Target, an excisionase: MTTTAVFVSDAEVEFDPTLLALTVEEAARRLCVGRTTMYALIRDGAVETVPIGRLRRVPVKAISAYLDAHMHSRPKSAA

Starting design, a 71-residue minibinder: HNEYGLSRETMRTINRFIREGMRAQARGDRREIERIMRRATRWIERRARRRPEEADALKGLNMIMRYHFLQ

Here is the predicted structure of the unmutated complex.
Amino acid sequence: MTTTAVFVSDAEVEFDPTLLALTVEEAARRLCVGRTTMYALIRDGAVETVPIGRLRRVPVKAISAYLDAHMHSRPKSAA
Amino acid sequence: HNEYGLSRETMRTINRFIREGMRAQARGDRREIERIMRRATRWIERRARRRPEEADALKGLNMIMRYHFLQ
């Protein structure tokens, strides 16, 4: 429901920055890997992370980039 | 302060920039996206100087926003 009550109904605009970035655990779930593998991917630089204060987050687009580069079972050549 | 150590006021402003960016992205307006991200970066840099305790988190949020909108 997209009610147009000014600024109150724009509760979606209370974007938590986590809509753009995931916890390491959430990222591991999306990549279907365990915690140990996920940390190895981060250490090797295969998946970028960004420190936000004391927290580490994975940009959502970094997940997509990793999947596109390393999960080549998707022949997506639609023009 | 939230889980990043940022005040409500800081997060409200950051969320506003994200909302503006999302709207511009939905319209395909690259120039507007770049303008919004420059304003956000400038605001973040000034805020970080005034509130050093927030500086690390603000730097990270700026990187997240730019990663999302400018890639």
């Amino acid at each position: 429901m997209t009610t147009t009550a000014v600024f109150v109904s724009d509760a979606e605009v209370e974007f938590d920055p986590t809509l753009l970035a995931l916890t390491v655990e959430e990222a591991a779930r999306r990549l279907c890997v365990g915690r140990t593998t996920m940390y190895a991917l981060i250490r090797d630089g295969a998946v970028e992370t960004v420190p936000i204060g004391r927290l580490r987050r994975v940009p959502v687009k970094a997940i997509s980039a990793y999947l596109d580069a390393h999960m080549h079972s998707r022949p997506k050549s639609a023009a | 302060h939230n889980e990043y150590g940022l005040s409500r006021e800081t997060m409200r402003t950051i969320n506003r920039f994200i909302r503006e960016g999302m709207r511009a992205q939905a319209r395909g307006d690259r120039r507007e996206i770049e303008r919004i991200m420059r304003r956000a970066t400038r605001w973040i840099e000034r805020r970080a100087r005034r509130r050093p305790e927030e500086a690390d988190a603000l730097k990270g949020l700026n990187m997240i926003m730019r990663y999302h909108f400018l890639q």

The site on the target combines a largely helical stretch from V13 to A21, strand residues V50, P51, I52, L55 and R57, and the turn into a helix at P59 to A62. Its nonpolar center is bordered by charged residues, including D16, E48, R57 and K61. The binder meets it with an N-terminal loop and helices 1 and 3. All structures and binding changes here are computed, not measured. Each variant is compared with the parent, the best design up to that point, and every edit is in the binder.

## Variant 1: M22F

The predicted verdict on M22F is neutral for binding. In helix 1, M22 only grazes target L20, whereas phenylalanine packs against it. The pose shifts, however: binder M11 and L61 lose target P17, and M11 picks up target F15. These gains and losses may cancel, and M22 is retained.

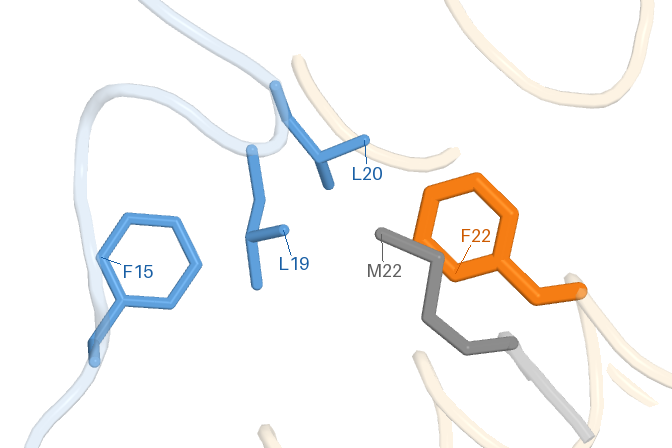
M22F near target F15, L19 and L20, with the old side chain gray, the new one orange and target residues blue. The close-ups each come from a single predicted structure, whose polar contacts are dashed; only those that persist from model to model count as bonds in the text.

## Variant 2: I18W

In a word, the prediction for I18W is worse. I18, in helix 1, rests on target P17 and L20, and with tryptophan there is no reliable pose. The indole is probably too bulky for this spot.

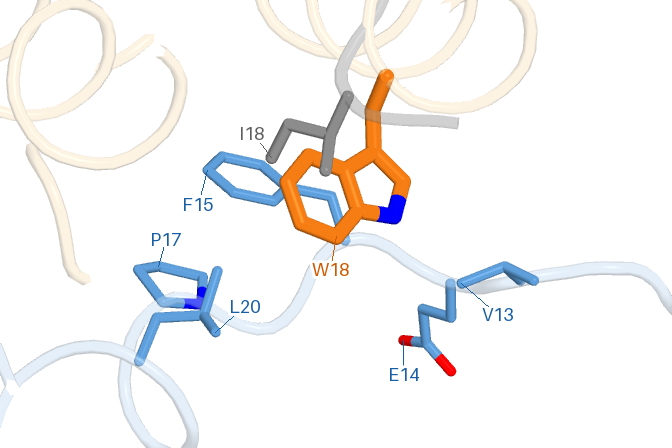
I18W with target F15, P17 and L20.

## Variant 3: Y67M

Y67M is flagged as likely to leave affinity about unchanged. In helix 3, Y67 spans target E48, P59, K61 and A62, while methionine keeps only P59. Binder L61 also loses target P17, and binder H68 loses its backbone hydrogen bond to target K61. The contacts do not explain why this costs so little. Y67 stays.

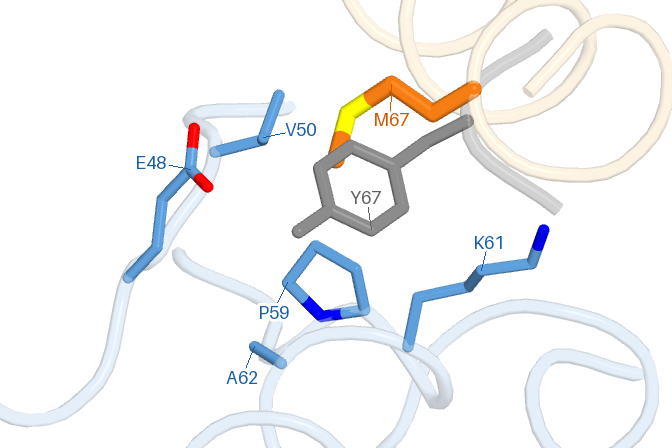
Y67M among target E48, P59, K61 and A62.

## Variant 4: H68E

The computed effect of H68E on binding is unfavorable. Both residues, at the end of helix 3, pack on target L20 and make a backbone hydrogen bond to target K61, so the contacts leave the loss unexplained. The added negative charge forms no salt bridge with that lysine.

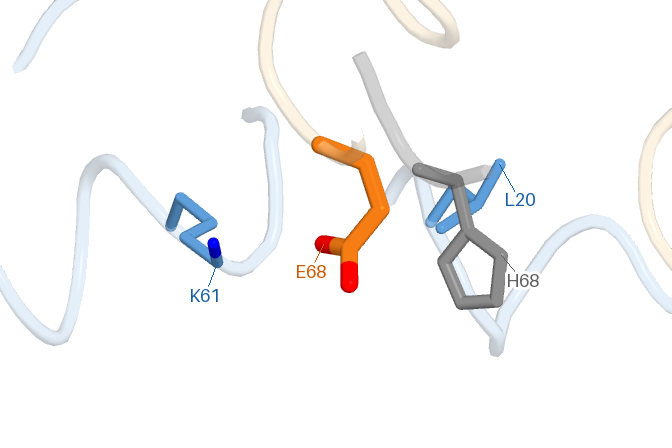
H68E beside target L20 and K61.

## Variant 5: Y4R

For predicted binding, Y4R is detrimental. Y4, in the N-terminal loop, lies against target T18, I52, L55 and R57, and the arginine variant cannot be placed with confidence. Removing the ring and putting a positive charge beside target R57 could both contribute.

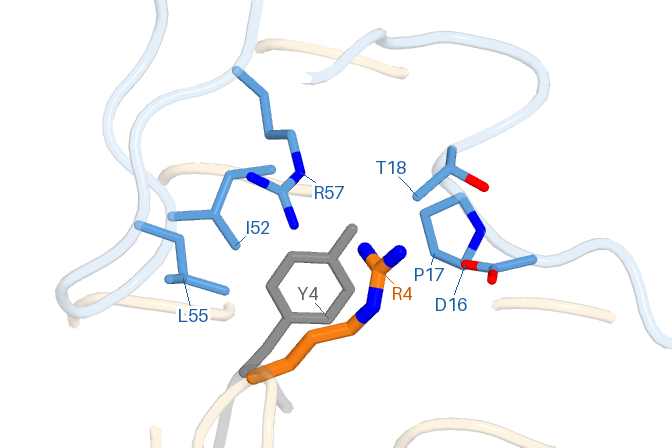
Y4R, laid onto the parent's pose, with target T18, I52, L55 and R57.

## Variant 6: Y4H

Y4H is predicted to reduce affinity. Histidine keeps target T18 and I52 and hydrogen-bonds to target R57, but no longer packs on L55 or R57. Binder L61 also loses target P17. The smaller, more polar ring seems to cover too little of this surface.

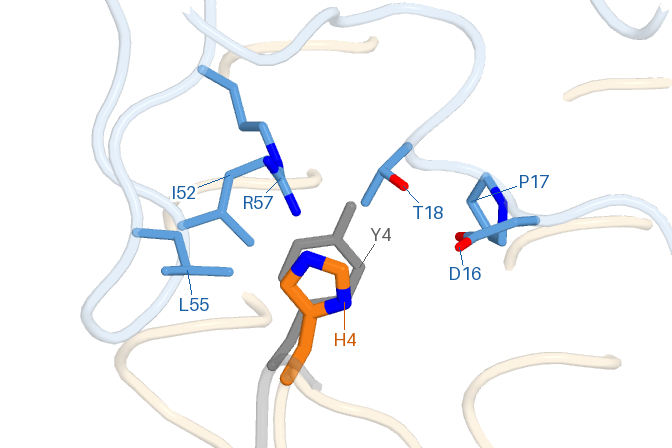
Y4H with target T18, I52, L55 and R57.

## Variant 7: G60S

The modelled verdict on G60S is destabilizing for binding. G60, in helix 3, lightly brushes target V50, P51 and I52, and serine leaves the pose uncertain. The helix may pass too close to this strand to admit a side chain.

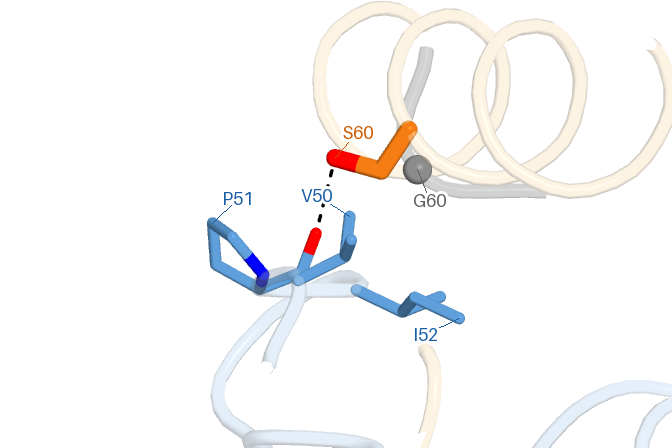
G60S facing target V50, P51 and I52.

## Variant 8: N15Y

Overall, N15Y is predicted to be neutral. In helix 1, N15 packs on target F15 and hydrogen-bonds to its backbone. Tyrosine keeps the packing without the bond, and binder M11 and L61 lose target P17. The larger ring may offset those losses, but the parent keeps N15.

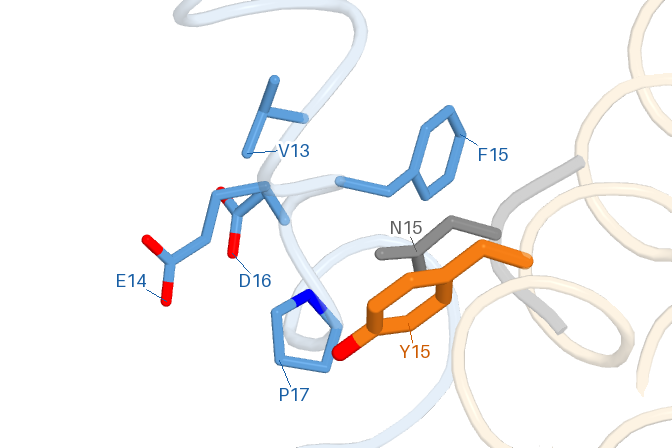
N15Y near target F15, D16 and P17.

## Variant 9: G60V

G60V is flagged for a large predicted loss of affinity. Glycine's close approach to target V50, P51 and I52 again gives way to an unreliable pose. Branched valine fares worse than serine, consistent with a lack of room, even for a side chain that suits the nonpolar strand chemically.

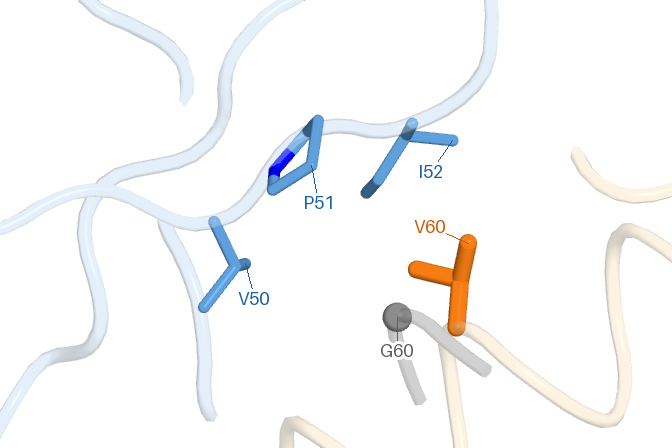
G60V facing target V50, P51 and I52.

## Variant 10: L61F

The computed effect of L61F is favorable. In helix 3, phenylalanine packs on target P17 and I52, just as leucine does. With the partners unchanged, the gain plausibly comes from a broader ring filling the space between them more fully. This variant becomes the parent.

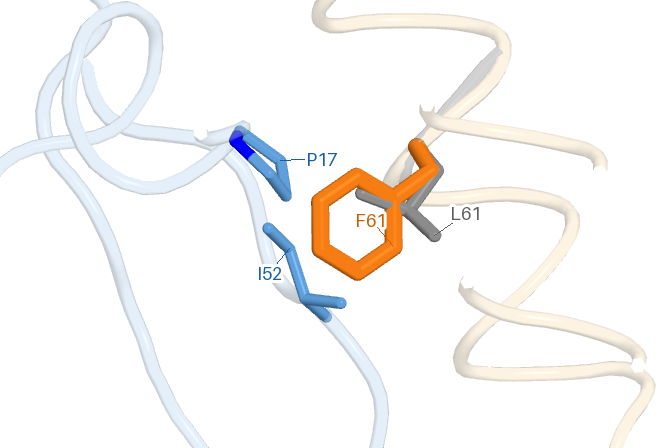
L61F with target P17 and I52.

## Variant 11: Y4N

For predicted binding, Y4N is strongly detrimental. In the new parent, Y4 packs on target I52, L55 and R57 and also hydrogen-bonds to R57. No dependable pose emerges with asparagine, which is probably too short and polar to replace that packing.

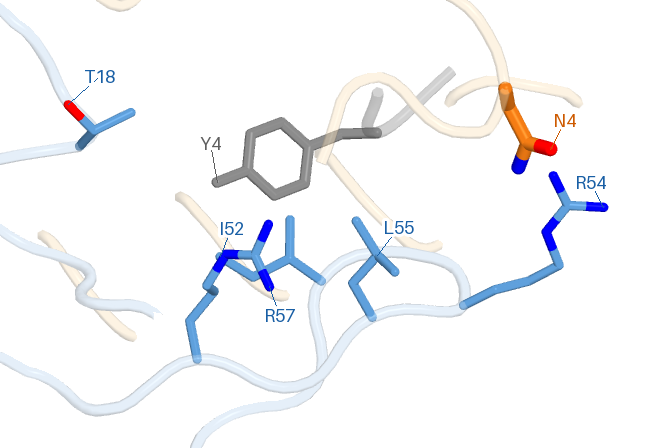
Y4N, laid onto the parent's pose, with target I52, L55 and R57.

## Variant 12: Y4M

Y4M is predicted to reduce affinity sharply. Methionine packs on target T18 and I52 but gives up L55 and R57, including the hydrogen bond. New contacts from binder I14 to target P17 and binder M22 to target F15 do not compensate. Taken together, the edits at position 4 suggest that tyrosine's large ring and polar tip suit this site better than hydrophobicity or polarity alone.

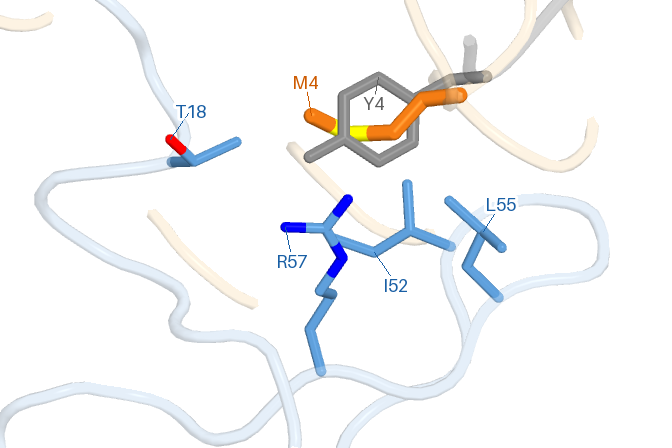
Y4M with target T18, I52, L55 and R57.

## Variant 13: N15R

The predicted verdict on N15R is stabilizing for binding. In this parent N15 packs on target P17, and arginine does the same, so the contacts do not account for the gain. A positive charge near target E14 and D16 may help, although no salt bridge appears. R15 joins F61 in the parent.

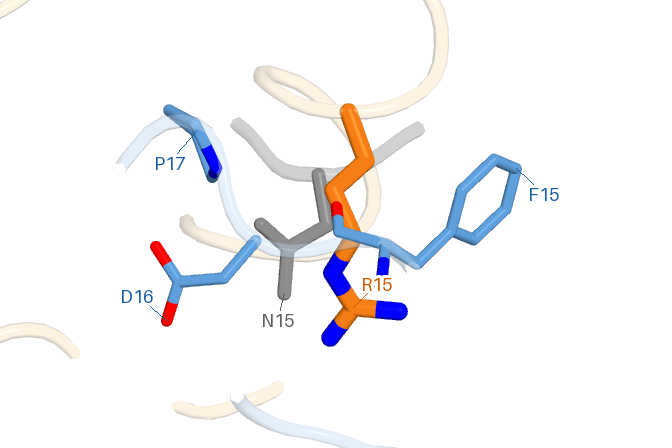
N15R near target F15, D16 and P17.

## Variant 14: Q25E

On balance, the prediction for Q25E is neutral. Q25, in helix 1, scarcely reaches target K61, while glutamate forms a salt bridge with it. Binder R15 also gains a salt bridge to target D16. Exposed ion pairs often yield little because water already solvates both partners, which may apply here. The edit is not carried forward.

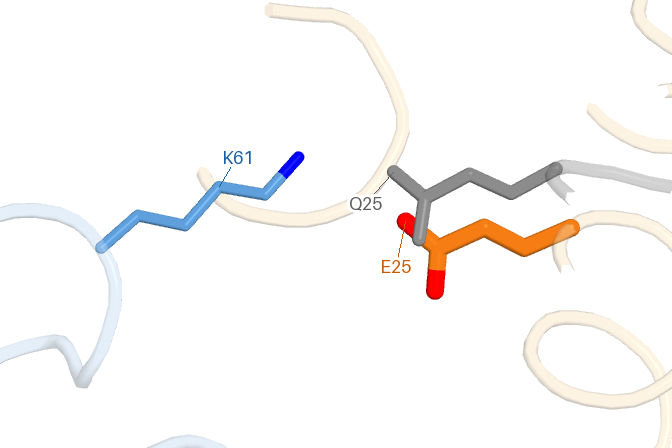
Q25E beside target K61.

## Variant 15: F61M

F61M is flagged for a predicted loss of affinity. Both residues pack on target I52, but binder H68 stops packing on target K61. Phenylalanine now outperforms both leucine and methionine, suggesting that a broad, rigid ring fits here better than an aliphatic chain.

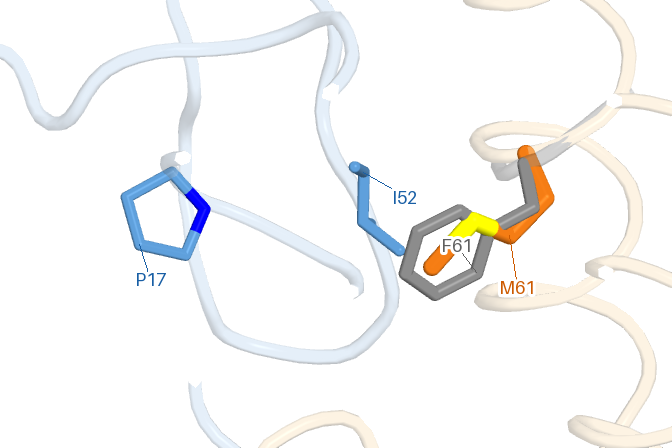
F61M with target P17 and I52.

## Variant 16: M63I

The computed effect of M63I is neutral. Either side chain packs from helix 3 onto target V50, so this contact appears to tolerate different nonpolar shapes. M63 remains.

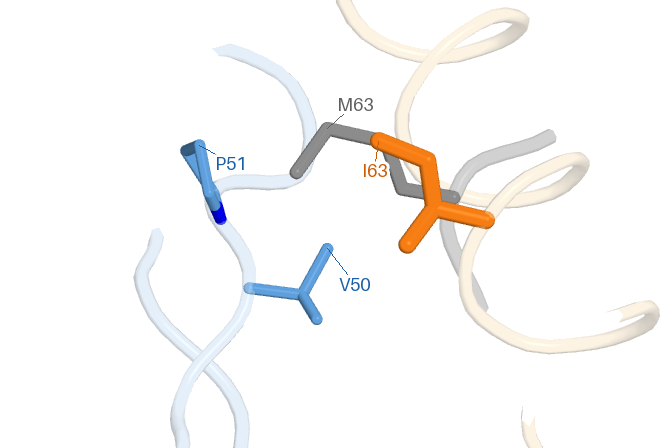
M63I next to target V50 and P51.

## Variant 17: R15Y

For predicted binding, R15Y is strongly detrimental. Tyrosine packs on target E14 and F15 in place of arginine's partner, P17, and the positive charge is gone. Tyrosine roughly matched asparagine in the starting design, but it now competes with arginine in a parent carrying F61. The value of a residue evidently depends on what it replaces, and perhaps on its neighbors.

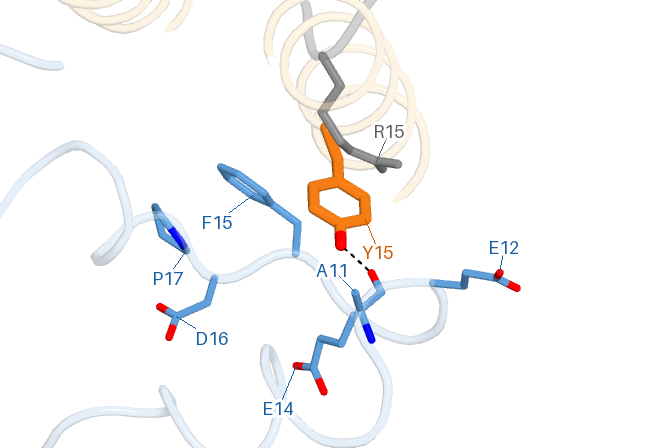
R15Y near target E14, F15, D16 and P17.

## Variant 18: M11A

M11A is predicted to reduce affinity. M11, in helix 1, only skims target P17 in this parent, and alanine has no persistent target contact. So light a contact hardly explains the loss; methionine may also support the binder's own packing.

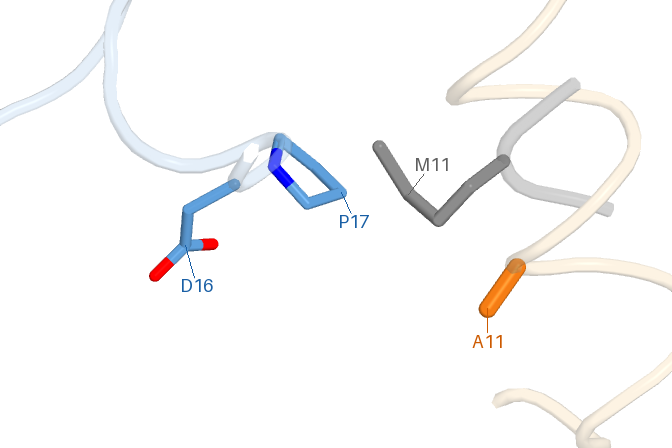
M11A near target D16 and P17.

## Variant 19: I64F

The modelled verdict on I64F is stabilizing for binding. In helix 3, I64 touches target L20, A21, V50, I52 and P59, while phenylalanine keeps L20, A21 and P59. Elsewhere, binder R19 gains hydrogen bonds to the backbone of target E14 and F15, and binder M11 packs on target T18, although binder I18 and H68 both lose target L20. The ring may reseat the binder so that helix 1 engages more favorably. The edit is kept.

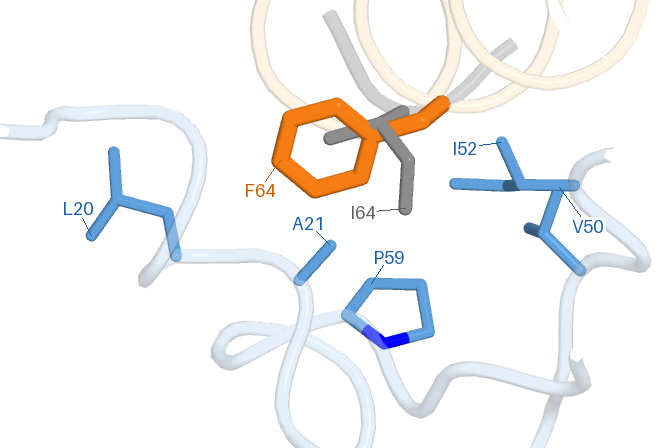
I64F among target L20, A21, V50, I52 and P59.

## The resulting design

The best design carries L61F, N15R and I64F. It is predicted to bind far better than the starting design, and its modelled interface is confident.

Final sequence: HNEYGLSRETMRTIRRFIREGMRAQARGDRREIERIMRRATRWIERRARRRPEEADALKGFNMFMRYHFLQ

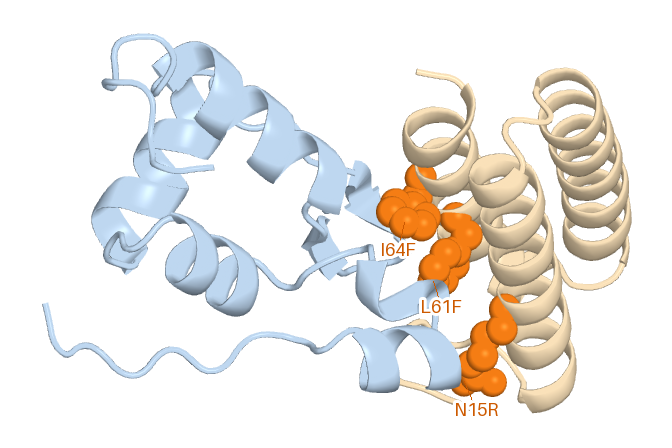
The final complex, with the target pale blue, the binder pale orange and side chains that differ from the start as orange spheres.

## What the predictions favor

The predictions favor aromatic side chains on the target's nonpolar center: binder F61 against target T18 and I52, and binder F64 against target L20, A21 and P59. In the loop, binder Y4 covers target I52, L55 and R57 and hydrogen-bonds to R57, which also pairs with binder E3. Arginine, histidine, asparagine and methionine are all poorer choices at position 4.

Along helix 1, the preference is for arginine at 15, next to target D16 and P17, isoleucine over tryptophan at 18, and methionine over alanine at 11. Binder R19, itself unedited, reaches the backbone of target E14 and F15. Binder positions 22, 25, 63 and 67 each tolerate the alternative tried, and neither extra packing at 22 nor a salt bridge at 25 brings a clear predicted gain.

Beyond keeping Y4 and F61, the predictions argue against tyrosine in place of R15, glutamate at 68, and even a small side chain at 60, where glycine appears to let helix 3 lie close to the target's V50 to I52 strand.